The target is an HTH cro/C1-type domain-containing protein, possibly a single domain of it.

Target sequence: MTMSQTLTAGDPERARVMTMAVMRAAEKLGLSGKDLATILGVSEPTVSRMRKNEFRLEEGSKAFELGALFVRLFRSLDAITGGDSKVAHAWLRNENRALGGRPLDQIKTITGLTHGLAYLDSRRAPL

Starting minibinder sequence: SEEEVVEEIEETEEELAELEEEAEEDIDARQFRRIMRRIIRRLARLKRFLRRRGGTLSPEVLRRLRRMLRRLEDAMAQLVDKRFERLARRRQQQ

Predicted starting complex, target first:
Amino acid sequence: MTMSQTLTAGDPERARVMTMAVMRAAEKLGLSGKDLATILGVSEPTVSRMRKNEFRLEEGSKAFELGALFVRLFRSLDAITGGDSKVAHAWLRNENRALGGRPLDQIKTITGLTHGLAYLDSRRAPL
Amino acid sequence: SEEEVVEEIEETEEELAELEEEAEEDIDARQFRRIMRRIIRRLARLKRFLRRRGGTLSPEVLRRLRRMLRRLEDAMAQLVDKRFERLARRRQQQ
């Protein structure tokens, strides 16, 4: 390819974009700093620093990988709900027997996050 | 009043029955959002009654209220499951 791959070429750029995407998704889903910290496996002070642009999810870290899964979950839910944040917000916070509880509580573990993503995303890889 | 809570439960039951009938067919994204928002509105109303009046409701009415909430939660989850399955089938057929 004659041009640089913008999102794959720079670690600082990928960290910045991932961090912004995670924070935007959390805002649209109405997550508390505590909820987001638990999902990403970071402290609440770290989430506060992310909000202030004083910390970034570094490519290669566990938090970056969890952030990528969380953003994918948000995008799948957004597609299913037709972009309706109120529907997405309610789905996260109401009991779901197929998931074994409230989806918001389920995605606080890596197993629950990947299960929720599979539940929402009809495609795991390009066909 | 307790009469207001009972009335809301009965109206919710009627509306949910109508919504479940509509959802038996394949529905598009607009219909999905419309049905979901109506379920969410009823959930919010009943949860508000539980918060504000739960301590003063008769045991019978409290049980009916909680049962109706569970039915609304189940309906929401089932509608999302159906939507997910439909979208998955469409992507597999591309």
């Amino acid at each position: 390819m004659t041009m640089s791959q913008t999102l794959t070429a720079g670690d600082p750029e990928r960290a910045r974009v991932m961090t912004m995407a995670v924070m935007r998704a959390a805002e649209k889903l109405g997550l508390s700093g505590k909820d987001l910290a638990t999902i990403l496996g970071v402290s609440e002070p770290t989430v506060s620093r992310m909000r202030k642009n004083e910390f970034r999810l570094e490519e290669g870290s566990k938090a970056f990988e969890l952030g990528a899964l969380f953003v994918r979950l948000f995008r799948s839910l957004d597609a299913i709900t037709g972009g309706d944040s109120k529907v997405a917000h309610a789905w996260l916070r109401n009991e779901n027997r197929a998931l074994g509880g409230r989806p918001l509580d389920q995605i606080k573990t890596i197993t629950g996050l990947t299960h929720g993503l599979a539940y929402l995303d009809s495609r795991r890889a390009p066909l | 009043s307790e009469e207001e809570v009972v009335e809301e439960i009965e109206e919710t039951e009627e509306e949910l029955a109508e919504l479940e009938e509509e959802a038996e067919e394949d529905i598009d994204a607009r219909q999905f959002r419309r049905i979901m928002r109506r379920i969410i509105r009823r959930l919010a109303r009943l949860k508000r009654f539980l918060r504000r009046r739960g301590g003063t409701l008769s045991p019978e009415v409290l049980r009916r209220l909680r049962r109706m909430l569970r039915r609304l939660e189940d309906a929401m989850a089932q509608l999302v499951d159906k939507r997910f399955e439909r979208l998955a089938r469409r992507r597999q057929q591309q």

All structures and outcomes described here are computed predictions, not measurements.

Predicted binding of the Met36Trp/Arg37Tyr variant falls below that of the starting design, which serves as the reference. In the binder's second helix, Met36 rests against target Val87 and Arg37 forms a salt bridge with target Asp84. The variant cannot be placed reliably on the target, so its contacts are unknown. Two aromatic rings may crowd this patch, and tyrosine lacks the charge that paired with Asp84.

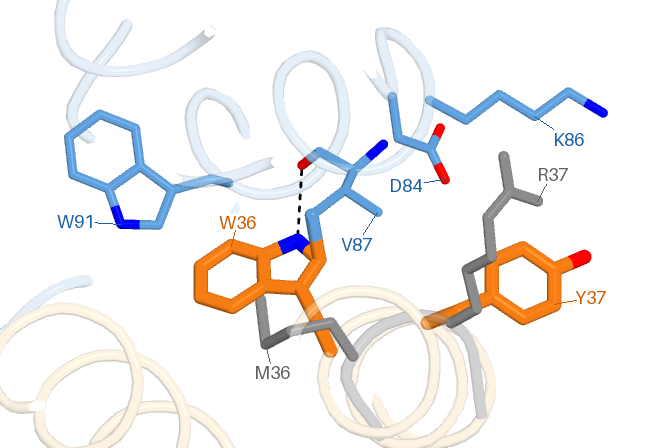
Met36Trp/Arg37Tyr near target Asp84, Lys86, Val87 and Trp91, with old side chains in gray, new ones in orange and target residues in blue. In every panel, a dashed line is a polar contact in that particular model; the text counts only contacts that most of the models share.

The Phe32Val/Arg83Trp variant is modelled to underperform the reference by a wide margin. Binder Phe32, in the second helix, grazes target Ile80, Thr81 and Val87, while Arg83, in the third, lies against Ile80. Again no dependable binding geometry emerges. Shrinking one side chain and putting a rigid ring in place of the other could both disturb the fit around target Ile80.

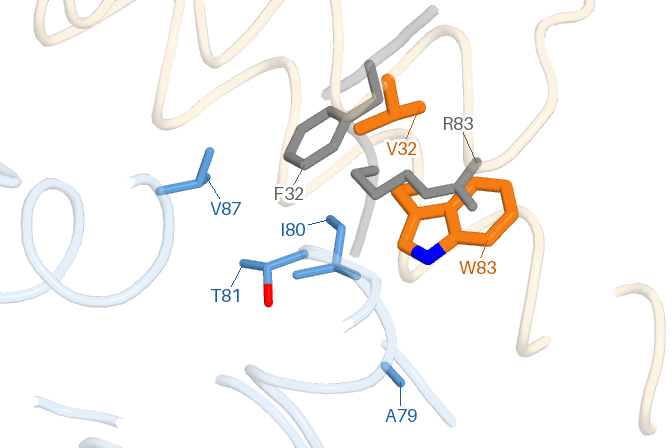
Phe32Val/Arg83Trp near target Ala79, Ile80, Thr81 and Val87.

With Ile40Val/Ala77Ile, binding is expected to stay level with the reference. The shorter Val40 keeps its contact with target Ala90 but gives up Val87. Ile77 settles against target Asn96, which alanine only brushed, and binder Met76 loses touch with target Asn94. Small gains and losses in packing may cancel, and neither replacement is retained.

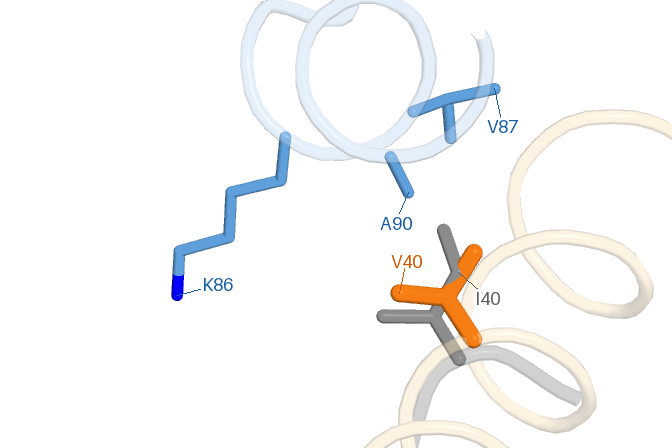
Ile40Val beside target Lys86, Val87 and Ala90.

The replacement set Glu25Gly/Arg37His stands far above the reference in predicted binding. His37 exchanges the salt bridge to target Asp84 for a hydrogen bond and packs against both Asp84 and Lys86, while binder Met76 slips off target Asn94. A compact, largely neutral polar ring plausibly suits adjacent acidic and basic residues better than arginine does. Position 25 lies in a binder loop and makes no lasting target contact in either form, although glycine could help the chain turn, so the gain cannot be assigned to histidine alone. This variant becomes the reference.

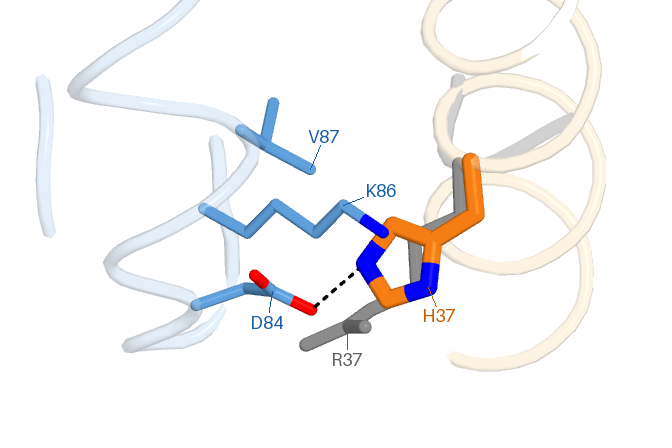
Arg37His beside target Asp84, Lys86 and Val87.

The Leu43Gly/Glu73Lys variant's predicted binding is much weaker than that of the reference. Binder Leu43 only skims target Asn94, and Glu73 lies against target Glu95. Lysine might seem a good partner for that acid, but the modelled complex is too uncertain to show any pairing. Glycine in the second helix removes a hydrophobic side chain and may destabilize the fold, masking whatever lysine does.

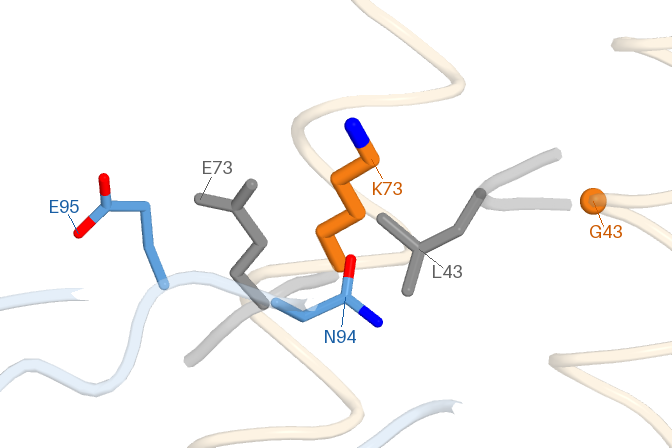
Glu73Lys/Leu43Gly near target Asn94 and Glu95.

With Met36Ala/Phe84Ala, binding is expected to increase greatly over the reference. Ala36 still reaches target Val87. Ala84 keeps target Ile80 but sheds the contacts that phenylalanine made with Leu120, Asp121, Ser122 and Arg124, and binder Met76 leaves target Ala90. The lost contacts do not themselves explain the improvement. Smaller side chains may let the helices seat with less strain, a reading consistent with the poor result of the Trp36 variant. Both alanines enter the reference.

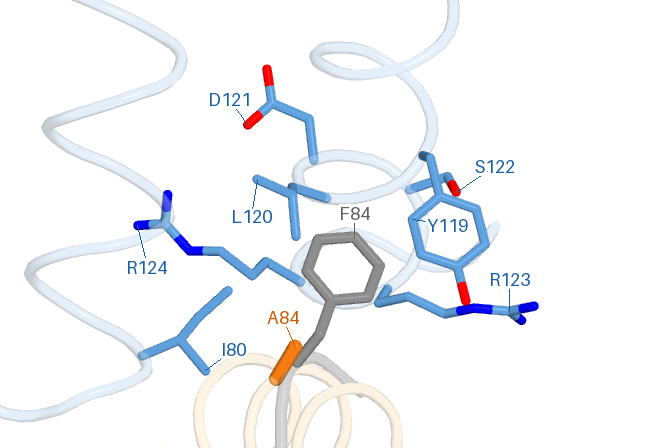
Phe84Ala with target Ile80 and the segment from Tyr119 to Arg124.

Arg70Gln/Arg83Lys matches the reference in predicted binding. Gln70 turns a close approach between like charges into a packing contact with target Arg97. Lys83 still lies on target Ile80 but lacks the hydrogen bond that arginine donates to its backbone. The two effects may offset each other, or both may be minor, and the reference is unchanged.

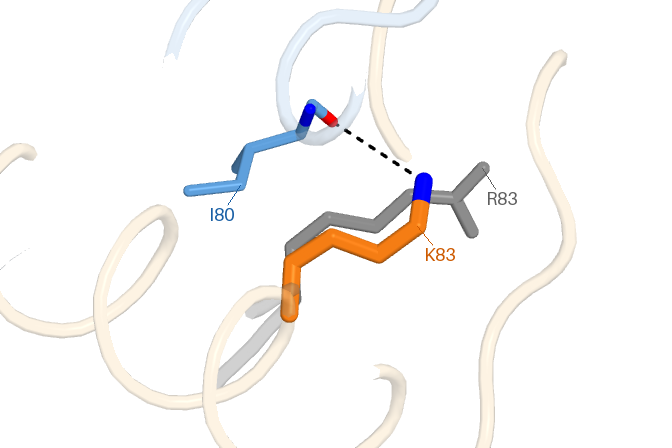
Arg83Lys beside target Ile80.

The Glu73Tyr/Ala88Asp variant is computed to underperform the reference. Tyr73 keeps the packing against target Asn94 and Glu95, but a backbone hydrogen bond with Asn94 disappears. Asp88 meets target Arg124 and Ala125, whereas alanine was only at the edge of Arg123. Binder Asp81 also gains a salt bridge to target Arg123, and Ala84 gains contact with Arg124. These additions do not account for the decline, which could reflect an awkward fit for tyrosine or the low helix propensity of aspartate.

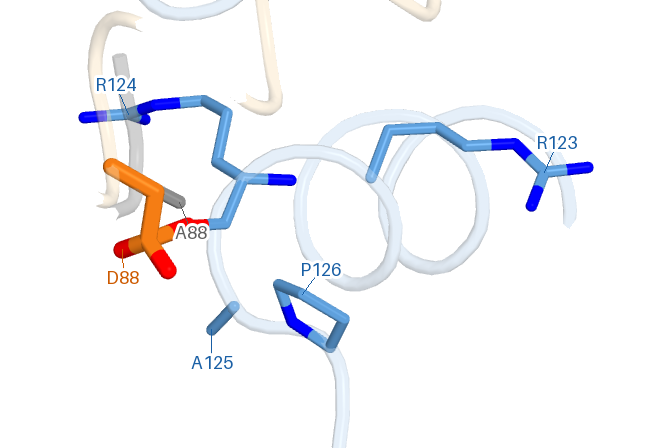
Ala88Asp beside target Arg123, Arg124, Ala125 and Pro126.

With Glu73Asp/Asp74Asn/Leu87Ala/Ala88Pro, binding is expected to drop far below the reference. Asp73 retains target Glu95 but loses Asn94, the neutral Asn74 forfeits the salt bridge with target Arg97, and Ala87 scarcely reaches target Ile80. The binder shifts, with a backbone hydrogen bond forming between Pro88 and target Arg124, and binder Arg89 engaging target Asp121. Weakened contacts at both ends of this stretch of the third helix, together with a proline likely to distort it, probably outweigh the new bonds.

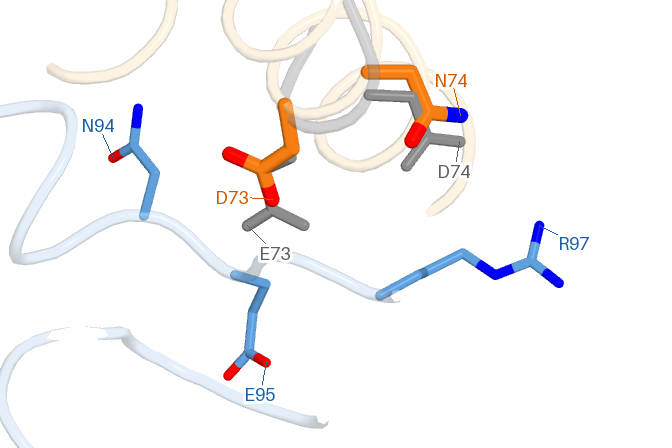
Glu73Asp/Asp74Asn near target Asn94, Glu95 and Arg97.

The replacement pair Val80Leu/Arg83Leu ranks far beneath the reference in predicted binding. Leu80 adds target Ile80 to the existing Trp91 contact. Leu83 still meets Ile80, but its side chain cannot hydrogen-bond to that residue's backbone. Binder Leu87 gains target Ala79, while Phe32 loses target Thr81 and Asp81 stops packing on target Tyr119. Two leucines may crowd Ile80, or position 83 may need a long side chain with a polar tip.

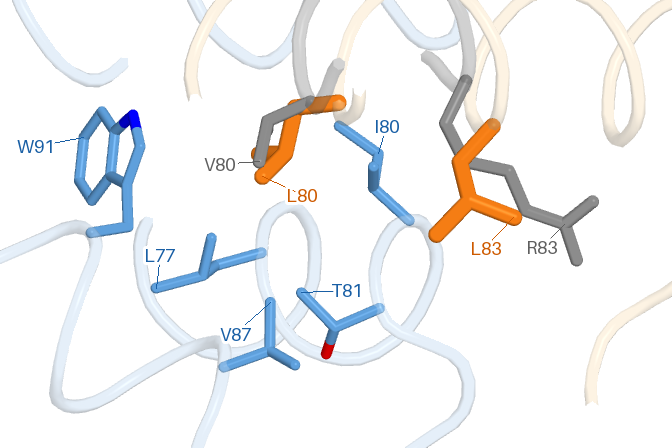
Val80Leu/Arg83Leu among target Leu77, Ile80, Thr81, Val87 and Trp91.

The Val80Leu/Asp81Tyr variant's modelled binding parallels the reference. Leu80 now reaches target Leu77, Ile80 and Trp91. Tyr81 packs against target Tyr119 and Ser122, giving up aspartate's hydrogen bond to Tyr119, while the backbone of binder Ala77 acquires one. Binder Phe32 again loses target Thr81, and Arg70 moves clear of target Arg97. Leucine is thus tolerable at position 80 here, which casts suspicion on Leu83 in the preceding variant, unless Tyr81 is compensating. Neither replacement is kept.

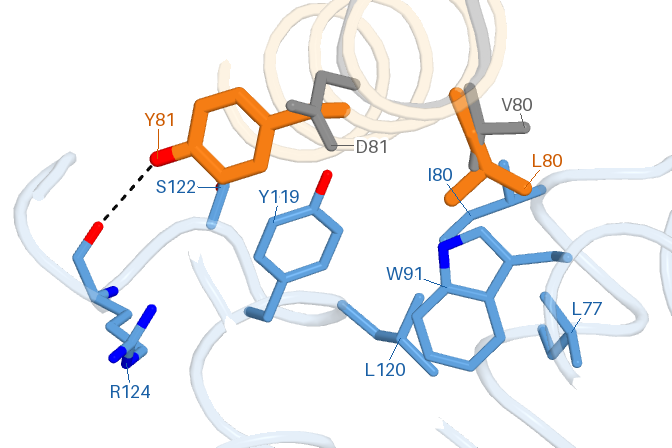
Val80Leu/Asp81Tyr with target Leu77, Ile80, Trp91, Tyr119 and Ser122.

With Phe32Glu/Arg33Ala/Asp81Glu/Arg91Phe, binding is expected to decrease sharply from the reference. Glu32 abandons the contacts of phenylalanine with target Thr81 and Val87, and Ala33 hardly reaches target Asp84. The binder moves, and Ala36 also loses target Val87. Glu81 preserves the hydrogen bond to target Tyr119 and adds a salt bridge with Arg123, while position 91 stays out of stable contact. The loosened grip of the second helix is the likeliest cause, since a charged glutamate is a poor substitute for a ring on a largely nonpolar patch.

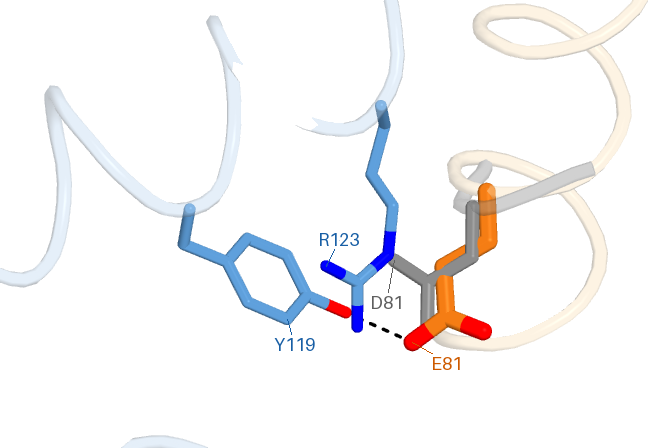
Asp81Glu beside target Tyr119 and Arg123.

Ala77Ile/Arg83Leu/Glu85Lys/Leu87Met falls well short of the reference in predicted binding. Ile77 contacts target Asn96, Met87 spans target Ala79 and Ile80, and Lys85 comes to the fringe of the like-charged target Arg123. Leu83 loses the hydrogen bond to target Ile80 and most of its packing there. Binder Asp81 gains the Arg123 salt bridge, but it no longer packs on target Tyr119, and binder Phe32 and Ala36 lose target Thr81 and Val87, respectively. Leu83 is again a suspect, though it is not isolated.

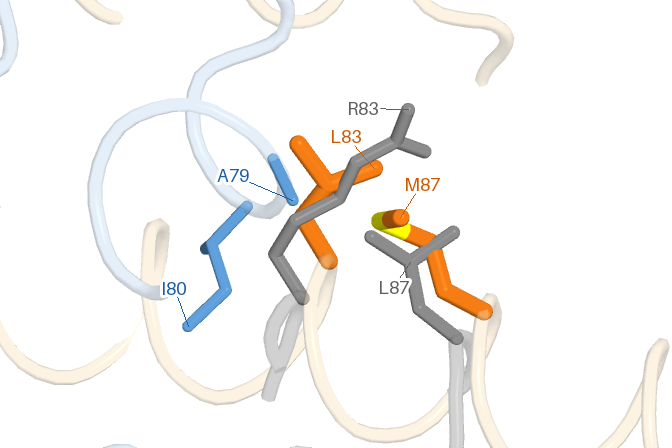
Leu87Met/Arg83Leu beside target Ala79 and Ile80.

The Arg83Lys/Ala84Gly/Arg91Asp/Gln92Lys variant is predicted to bind about as well as the reference. Here Lys83 keeps both the packing on target Ile80 and the hydrogen bond to its backbone, suggesting that lysine can stand in for arginine. Gly84 only brushes target Ile80 and Ser122. Neither Asp91 nor Lys92 holds a target contact, but their predecessors offered little beyond a glancing approach of Gln92 to target Pro126. The reference stands.

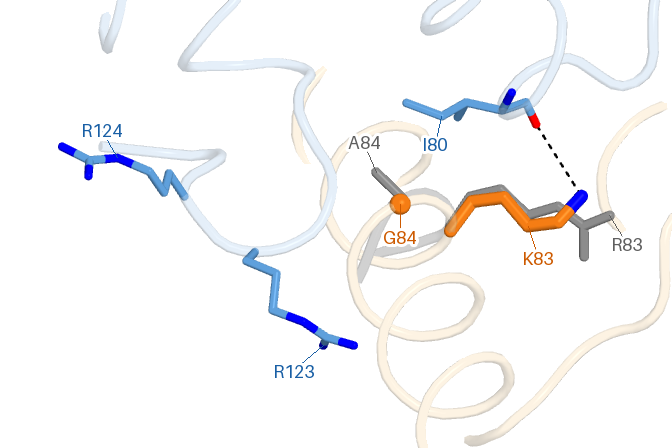
Ala84Gly/Arg83Lys near target Ile80, Arg123 and Arg124.

With Glu24Ala/Glu73Gln/Met76Leu/Ala77Val, binding is expected to increase relative to the reference. Gln73 stays against target Asn94 and Glu95 and hydrogen-bonds to the Glu95 backbone, in place of the earlier bond with Asn94. It keeps the length of glutamate without putting a negative charge beside an acid. Leu76 adds target Ala90 to the Asn94 contact, and Val77 packs on target Asn96. Position 24, in the first helix, stays off the interface. Binder Asp81 trades packing on target Tyr119 for packing and a salt bridge with Arg123, but that bridge also occurs in poorer variants. A closer fit along target residues 90 to 96 is the more plausible explanation, and all four replacements are carried forward.

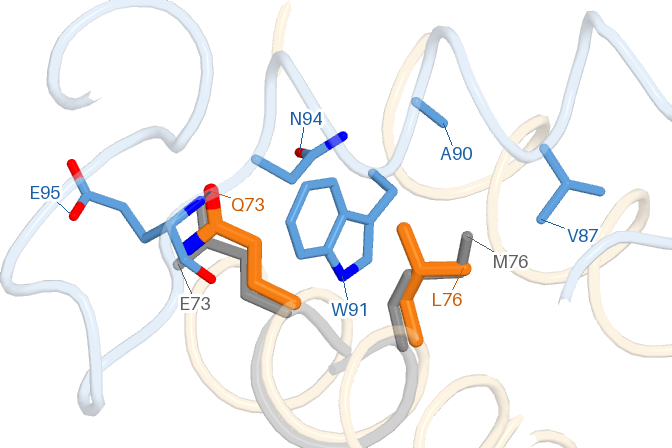
Met76Leu/Glu73Gln with target Val87, Ala90, Trp91, Asn94 and Glu95.

The replacement pair Leu87Gln/Arg91Thr is on a par with the reference in predicted binding. Gln87 preserves the packing on target Ile80 and adds a hydrogen bond to the Ala79 backbone. Thr91 loses the hydrogen bond that arginine makes to the backbone of target Arg124 in this reference, but also escapes that residue's positive charge. These exchanges appear to balance, and neither is adopted.

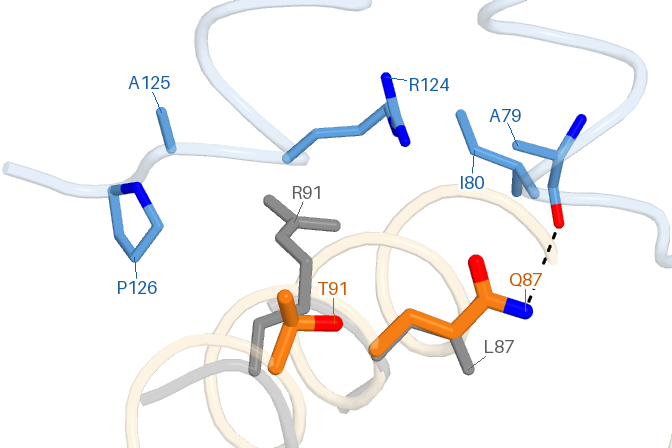
Leu87Gln/Arg91Thr near target Ala79, Ile80, Arg124, Ala125 and Pro126.

The best design overall carries Glu24Ala/Glu25Gly/Met36Ala/Arg37His/Glu73Gln/Met76Leu/Ala77Val/Phe84Ala. It has a confidently modelled interface and is predicted to bind far better than the starting design.

Final sequence: SEEEVVEEIEETEEELAELEEEAAGDIDARQFRRIAHRIIRRLARLKRFLRRRGGTLSPEVLRRLRRMLRRLQDALVQLVDKRAERLARRRQQQ

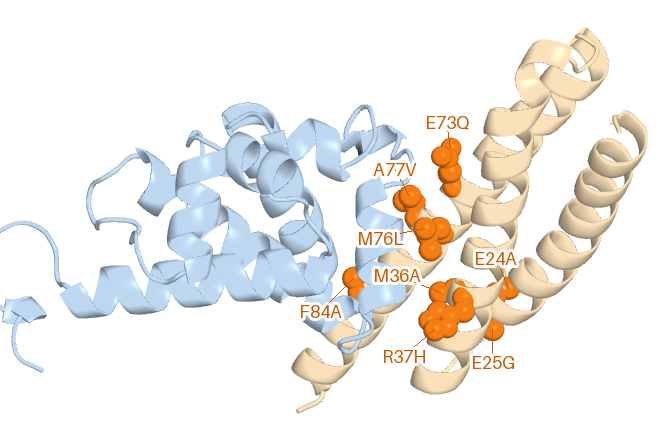
The final complex, with the target in pale blue, the binder in pale orange and side chains that differ from the start as orange spheres.

The predictions favor a binder that lays two helices across target Ile80, Val87, Ala90 and Trp91 and borders them with polar contacts, although no replacement was tested alone. In the second helix, they favor an aromatic Phe32 on target Thr81 and Val87, a small Ala36 on Val87, and an aliphatic residue at 40 on Ala90. Binder Arg33 and His37 engage target Asp84, and Lys47 hydrogen-bonds to target Arg93 and Asn94.

In the third helix, they favor a neutral Gln73 beside target Glu95, an acidic Asp74 opposite target Arg97, and moderately sized hydrophobic residues at 76, 77 and 80 against target Ala90, Asn94, Asn96 and Trp91. Binder Asp81 links target Tyr119 and Arg123. Around target Ile80, the preference is for arginine or lysine at 83, a small residue at 84, and leucine or glutamine at 87, while positions 70, 91 and 92 appear more permissive.

The predictions argue against large aromatics at 36 and 37, loss of the ring at 32, leucine or tryptophan at 83, loss of the charge at 74, and helix breakers such as Gly43 or Pro88. Extra contacts with the target's C-terminal residues do not by themselves improve predicted binding.